Side-chain substitutions in a minibinder against a Pleistophoridae ZP domain-containing protein

Target sequence, possibly a single domain of the protein: MQGFFNVCSLLSKRLNILRKYTTTLSITPTQVYTSRFFLELPAFTNHSFSINSTALCQIAQCSFTYQLTADTLELVGNSGSCTLKQKIMVGEVDQNDLYVDEPLISFECPVEFVKFVIKLEGRSTMEMRVSDDGTVQCGVHEVINYNFTFKACKVRISNVESIDVKVRVGDLLFMEDLLDNMMVFCVFEDFLLVYCYDQGSTLAVRVNILV

Starting minibinder, 77 residues: MSEENLRFAEGNVDNPSPFTFYAIRKFAELWARSDRAEEEDDEEEKERVEEELRELRRMYREFKRLYEEYLRRKARR

The site on the target comprised a loop from Gln95 to Glu102 and a set of strands bearing, among others, Phe38, Glu40, Lys154, Arg156, Tyr195 and Tyr197. The binder's second helix lay against both, while its third helix met the loop. All structures and binding effects were evaluated in silico, not measured. Each candidate was built on the current lead, initially the starting design, and compared with it.

The first candidate carried p.Trp31Phe in the second helix, where the tryptophan had rested against target Arg156. Binding after this mutation was predicted to be about the same, and the lead was kept. The phenylalanine touched target Arg156 and Ile157, and binder Ser17 gained a backbone hydrogen bond to target Leu98. A smaller aromatic ring apparently sufficed here.

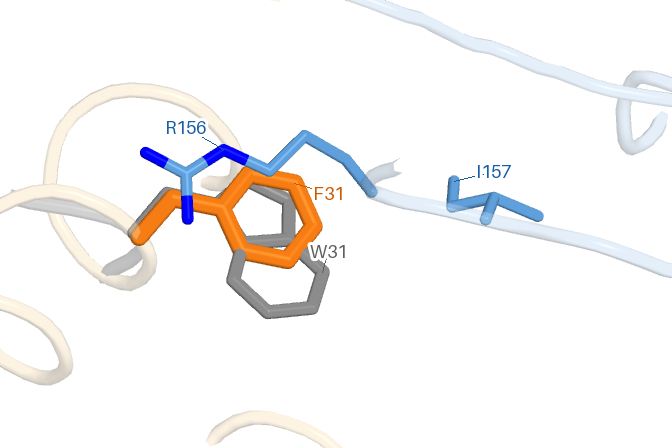
The p.Trp31Phe mutation beside target Arg156 and Ile157, with the old side chain gray, the new one orange and target residues blue. Throughout, dashed lines are the polar contacts of just the one model drawn; a bond that most other predictions lack is treated as absent in the text.

Next came p.Phe21Leu/p.Arg57Asp. Phe21 had nestled among target Phe38, Leu39, Glu40, Leu98 and Thr202, while Arg57 in the third helix formed a salt bridge with target Glu102. This variant was expected to bind far more weakly than the current lead and was discarded. No reliable pose emerged. Leucine may have underfilled the pocket, and aspartate may have repelled Glu102, but the effects could not be separated.

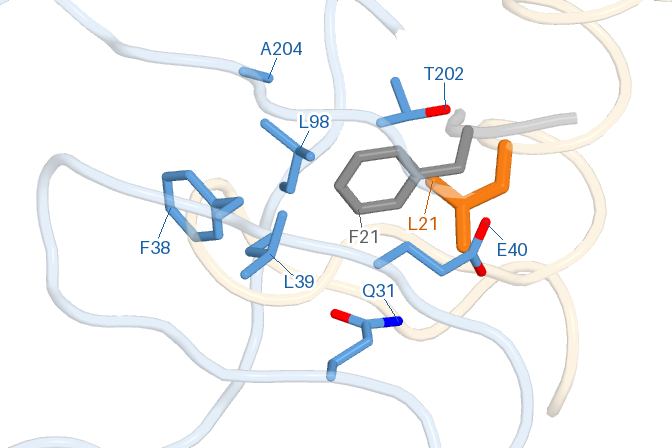
The p.Phe21Leu mutation near target Phe38, Glu40 and Leu98, with the variant laid onto the earlier pose.

In p.Thr20Arg/p.Arg57Thr, Arg57 was replaced together with a threonine that had packed against target Leu98 and hydrogen-bonded to its backbone. Computed target engagement was greatly reduced, and the pair was dropped. The binder could not be placed with confidence. A long arginine probably fitted poorly where threonine sat close to the loop, although losing the salt bridge could also have been responsible.

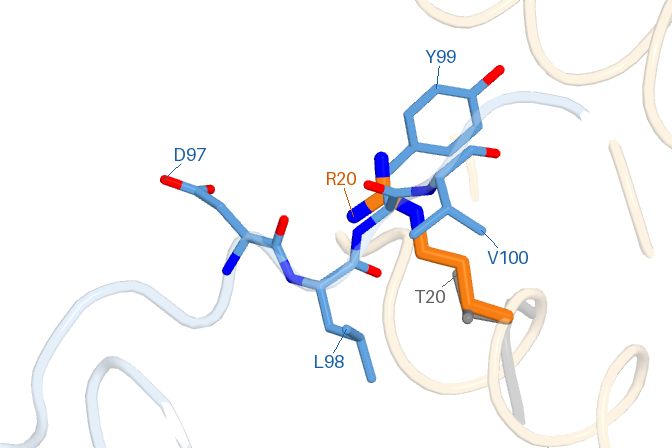
The p.Thr20Arg mutation near target Asp97 to Val100, with the variant superimposed on the earlier pose.

The mutation p.Pro16Trp replaced a proline that lay against target Tyr99 at the start of the second helix. Predicted binding was weaker, so proline stayed. The pose was uncertain, but proline is compact and suits a helix's first turn, and the bulky indole may have offered neither advantage.

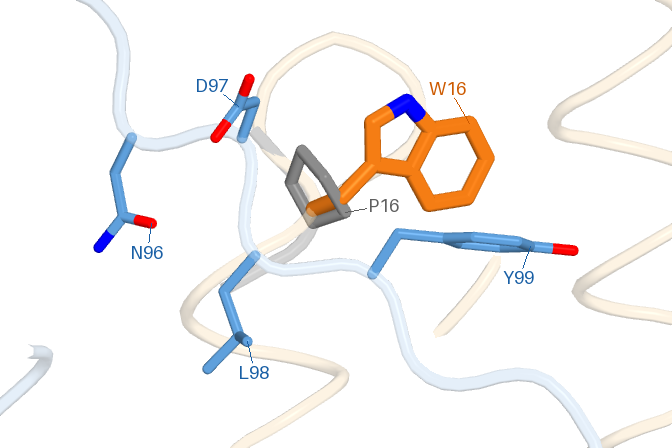
The p.Pro16Trp mutation beside target Asn96 to Tyr99.

With p.Phe21Arg, only the ring between target Phe38 and Leu98 was changed. The variant was expected to bind far more weakly than the current lead and was rejected. It yielded no dependable pose. Although target Glu40 offered an opposite charge nearby, this presumably could not repay the loss of the ring and the burial of a charged group.

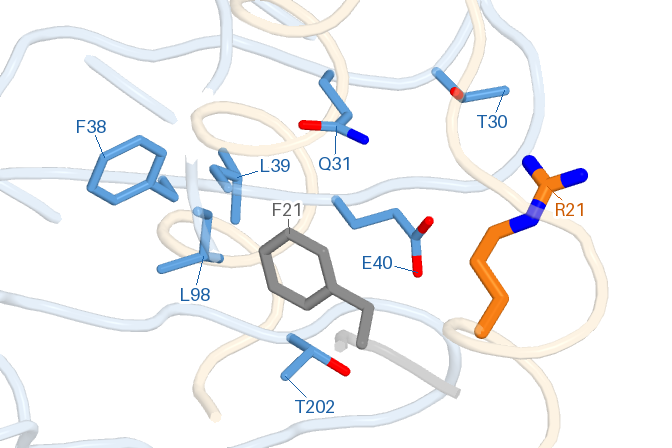
The p.Phe21Arg mutation near target Phe38, Glu40 and Leu98, with the variant laid onto the earlier pose.

The candidate p.Asp14Met/p.Asp35Glu altered a binder loop residue that grazed target Gln95 and an aspartate that formed salt bridges with target Lys154 and Arg156. Modelled engagement was reduced, and the lead stood. The pose shifted: Met14 made a backbone hydrogen bond to Gln95, but Glu35 found no stable partner, and binder Phe21 and Lys64 lost packing against target Leu39 and Asp101, respectively. Conserving the charge had not conserved the salt bridges, though either mutation might have moved the binder.

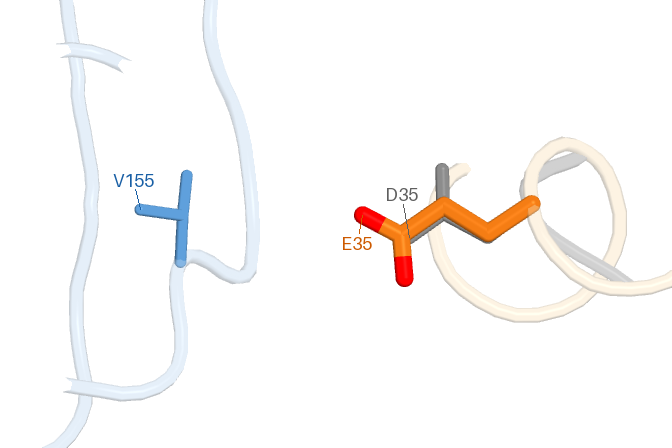
The p.Asp35Glu mutation near target Val155, with the old binder laid onto the new pose.

In p.Phe21Tyr/p.Arg25Gln, the ring beside target Phe38 received a hydroxyl, and an arginine that brushed target Thr202 lost its charge. Binding was predicted to be far weaker, and neither mutation was kept. No convincing pose was found. The hydroxyl may have lacked room or a partner in the pocket, but a contribution from Gln25 could not be excluded.

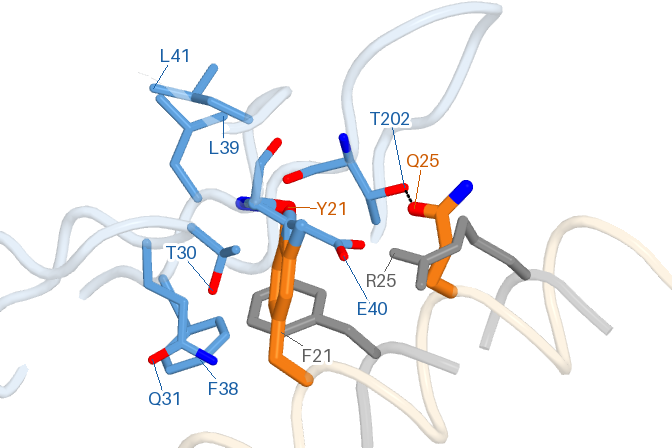
The p.Phe21Tyr/p.Arg25Gln mutations near target Gln31, Phe38, Glu40 and Thr202.

The single mutation p.Phe21His put an imidazole in place of the same phenyl ring. This variant was expected to bind far more weakly than the current lead and was set aside. Its placement was unreliable. Histidine is flat and aromatic but smaller and more polar, suggesting that the pocket needed hydrophobic bulk as well as a ring.

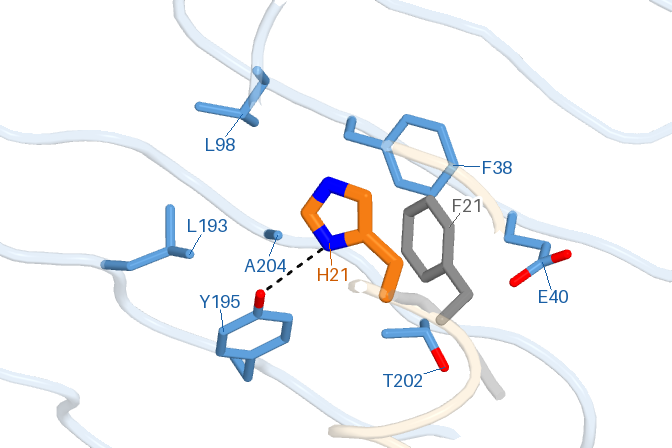
The p.Phe21His mutation near target Phe38, Leu98, Leu193 and Tyr195.

One helical turn further along, p.Ile24Leu changed a residue that packed against target Tyr195. Computed engagement improved, and this candidate became the current lead. Leu24 reached target Leu193 as well as Tyr195, to which it also made a backbone hydrogen bond, and binder Glu29 settled against target Tyr197. Leucine is the same size as isoleucine but branches farther from the backbone, which probably suited both this surface and the helix.

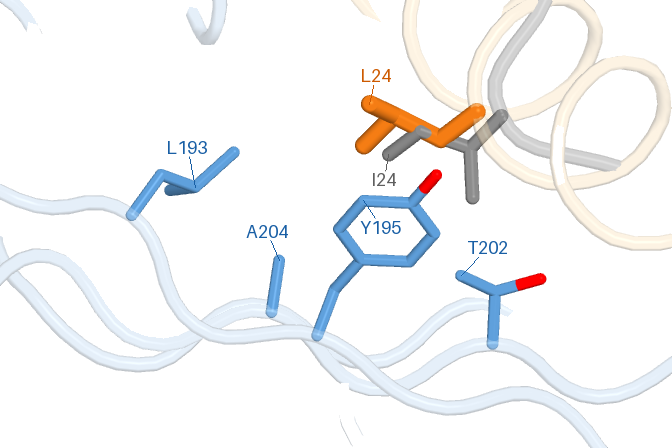
The p.Ile24Leu mutation among target Leu193, Tyr195, Thr202 and Ala204.

On that background, p.Pro18Val/p.Ala28Phe replaced a proline at the fringe of target Gln31 and Glu40 and an alanine touching target Tyr197. Predicted binding was stronger, and both mutations were carried forward. Val18 remained peripheral, whereas Phe28 spread across target Met182, Val184, Tyr195 and Tyr197. Binder Phe27 met target Ile157, Ser17 gained a backbone hydrogen bond to target Leu98, and binder Glu68 no longer sat near the like charge of target Asp101. Fuller hydrophobic coverage was a plausible cause, but neither mutation was tested alone.

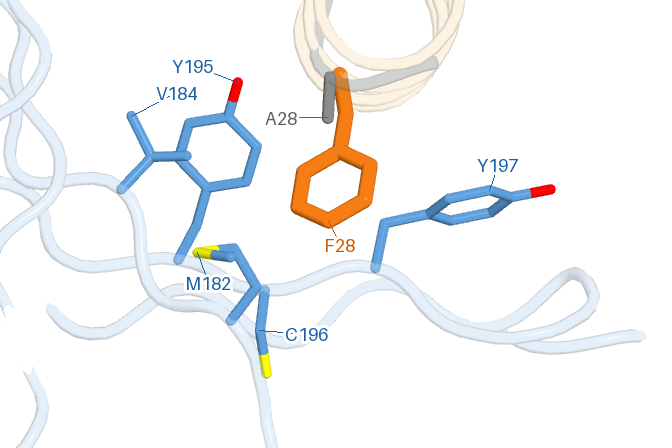
The p.Ala28Phe mutation beside target Met182, Val184, Tyr195 and Tyr197.

The pair p.Asn15Val/p.Ser17Glu followed. Asn15 had only skimmed target Gln95 and Asn96, while Ser17 hydrogen-bonded to target Gln31, Asn96 and the Leu98 backbone. The variant was expected to bind far more weakly than the current lead and was discarded. No trustworthy pose remained. Glutamate was probably too long for serine's close polar contacts, although losing Asn15 might also have disturbed the start of the helix.

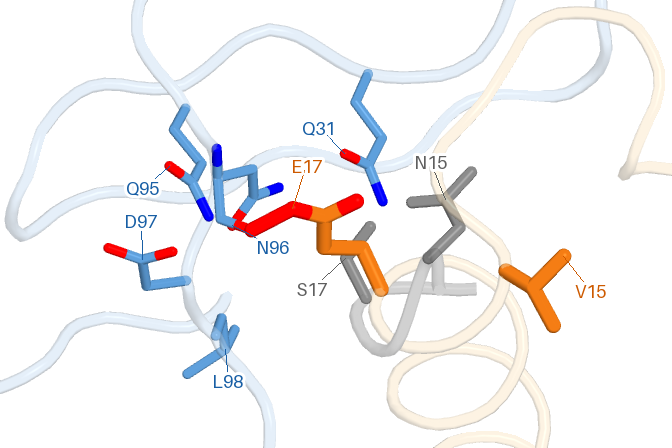
The p.Asn15Val/p.Ser17Glu mutations near target Gln31 and Gln95 to Leu98.

In p.Asp35Tyr/p.Tyr67Leu, the aspartate paired with target Lys154 and Arg156 was replaced, along with a third-helix tyrosine resting on target Tyr99. Modelled engagement fell sharply, and the lead was unchanged. Leu67 still touched Tyr99, but Tyr35 made no lasting contact. Binder Leu24 lost its hydrogen bond to target Tyr195, and Phe28 and Glu29 loosened from target Tyr197. The missing salt bridges may have unsettled the second helix, though the smaller residue at 67 could have shared the cost.

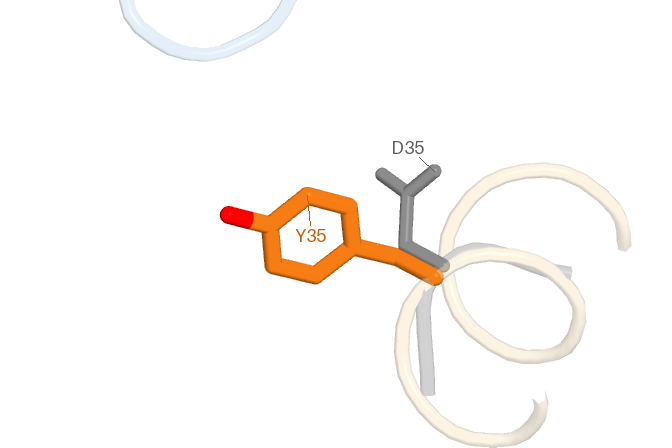
The p.Asp35Tyr mutation, with the old binder laid onto the new pose and no target residue close enough to draw.

The candidate p.Asn15Tyr/p.Phe21Tyr combined a change near target Gln95 and Asn96 with another in the pocket by target Phe38. Binding was predicted to be far weaker, and both were dropped. The model could not settle on a pose. Both Tyr21 variants had fared alike with different accompanying mutations, which implicated the hydroxyl without isolating it.

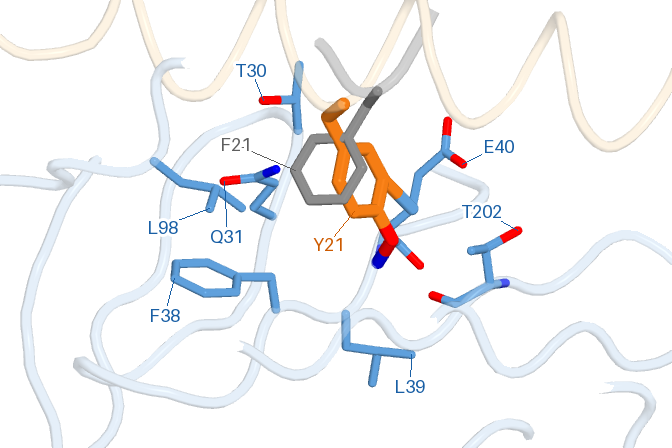
The p.Phe21Tyr mutation near target Gln31, Phe38, Glu40 and Leu98.

With p.Pro16Asp/p.Tyr67Phe, two neighbours of target Tyr99 changed, of which the proline also touched target Asp97. This variant was expected to bind far more weakly than the current lead and was rejected. Its pose was unresolved. Asp16 removed proline's packing and brought a negative charge toward Asp97, making it a likelier cause than the missing hydroxyl at 67.

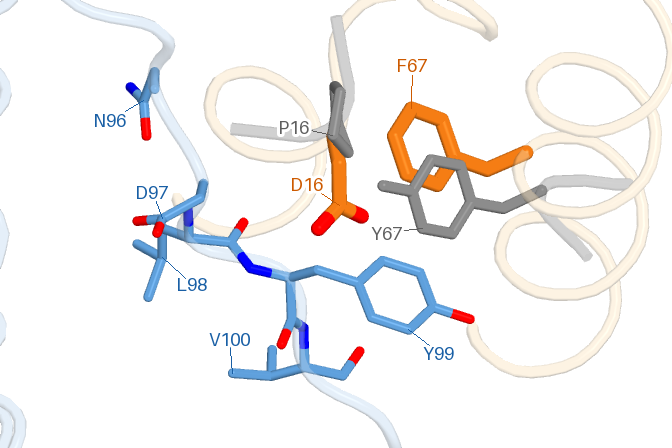
The p.Pro16Asp/p.Tyr67Phe mutations around target Asn96 to Val100.

In p.Val18Asn/p.Phe63Tyr, the valine had lain at the edge of target Gln31 and the phenylalanine against target Tyr99. Computed engagement was reduced, so the lead was retained. The new residues made much the same contacts, but binder Ser17 lost its hydrogen bonds to target Gln31 and Asn96, and Pro16 left target Asp97. Asn18 may have perturbed the adjoining turn, although the contacts did not establish which mutation was responsible.

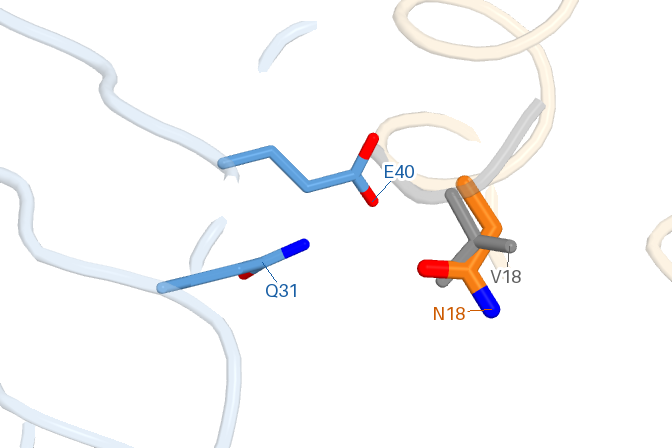
The p.Val18Asn mutation near target Gln31 and Glu40.

The pair p.Arg25Val/p.Phe28Val shortened two residues packed against target Tyr197, the phenylalanine also covering Met182, Val184 and Tyr195. Predicted binding was about the same, and the lead stayed in place. Both valines touched Tyr197, and Val28 kept Tyr195 while giving up Met182 and Val184. The large ring therefore seemed dispensable, at least alongside Val25, which cautioned against crediting it alone for the earlier gain.

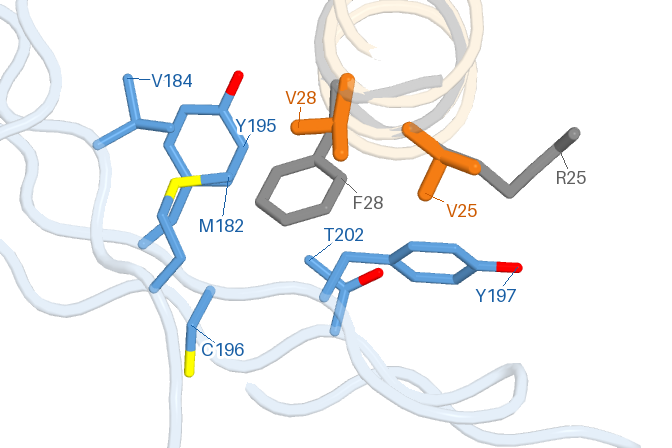
The p.Arg25Val/p.Phe28Val mutations near target Met182, Val184, Tyr195 and Tyr197.

In p.Phe27Ser/p.Glu29Gln, the phenylalanine had leaned on target Ile157, and the glutamate had packed against and hydrogen-bonded to target Tyr197. The variant was expected to bind more strongly than the current lead and replaced it. Gln29 preserved both interactions, Ser27 only grazed target Tyr195, and binder Tyr60 lost its hydrogen bonds to the target loop. These contacts did not explain the gain, and neither mutation could be singled out.

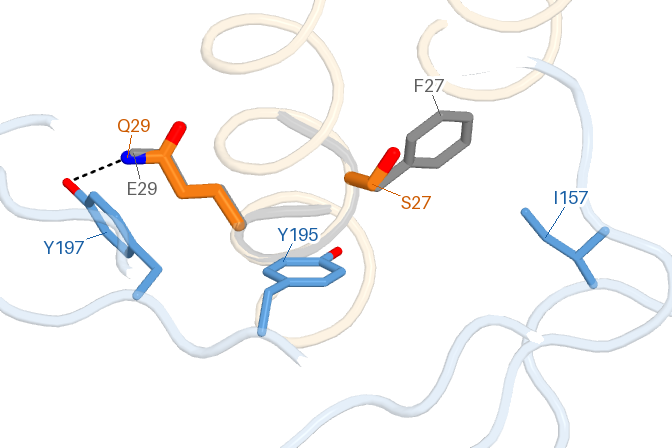
The p.Phe27Ser/p.Glu29Gln mutations near target Ile157, Tyr195 and Tyr197.

This candidate, p.Pro18Val/p.Ile24Leu/p.Phe27Ser/p.Ala28Phe/p.Glu29Gln relative to the start, was the best overall. Its interface was modelled with confidence, and its predicted binding was far stronger than that of the starting design.

Final sequence: MSEENLRFAEGNVDNPSVFTFYALRKSFQLWARSDRAEEEDDEEEKERVEEELRELRRMYREFKRLYEEYLRRKARR

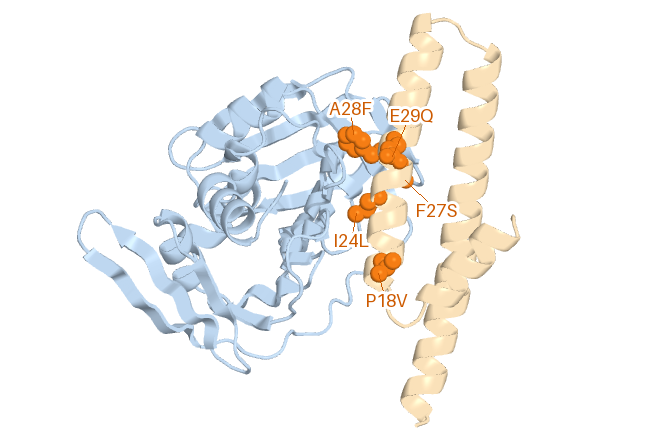
The final complex, with the target pale blue, the binder pale orange and side chains that differ from the start shown as orange spheres.

Taken together, the predictions favored a binder with phenylalanine at 21, filling the target pocket around Phe38 and Leu98, and leucine at 24, against target Leu193 and Tyr195. Beside target Tyr195 and Tyr197 they favored a hydrophobic residue at 28, with latitude in size, and accommodated a hydrogen-bonding glutamine at 29. Either tryptophan or phenylalanine served at 31, and position 27 needed no ring.

Along the target loop, they favored compact Pro16, Ser17 and Thr20, with aromatic residues at 63 and 67 against target Tyr99. The best design also kept binder Asp35 paired with target Lys154 and Arg156, Arg57 with target Glu102, and Lys64 with target Asp101, although none of these salt bridges was tested alone. The clearest things to avoid were polar or charged replacements at 21 and bulk at 16. On the less direct evidence of paired mutations, the predictions also disfavored an acid at 16, long charged side chains at 17 or 20, and any loss of Asp35 or Arg57.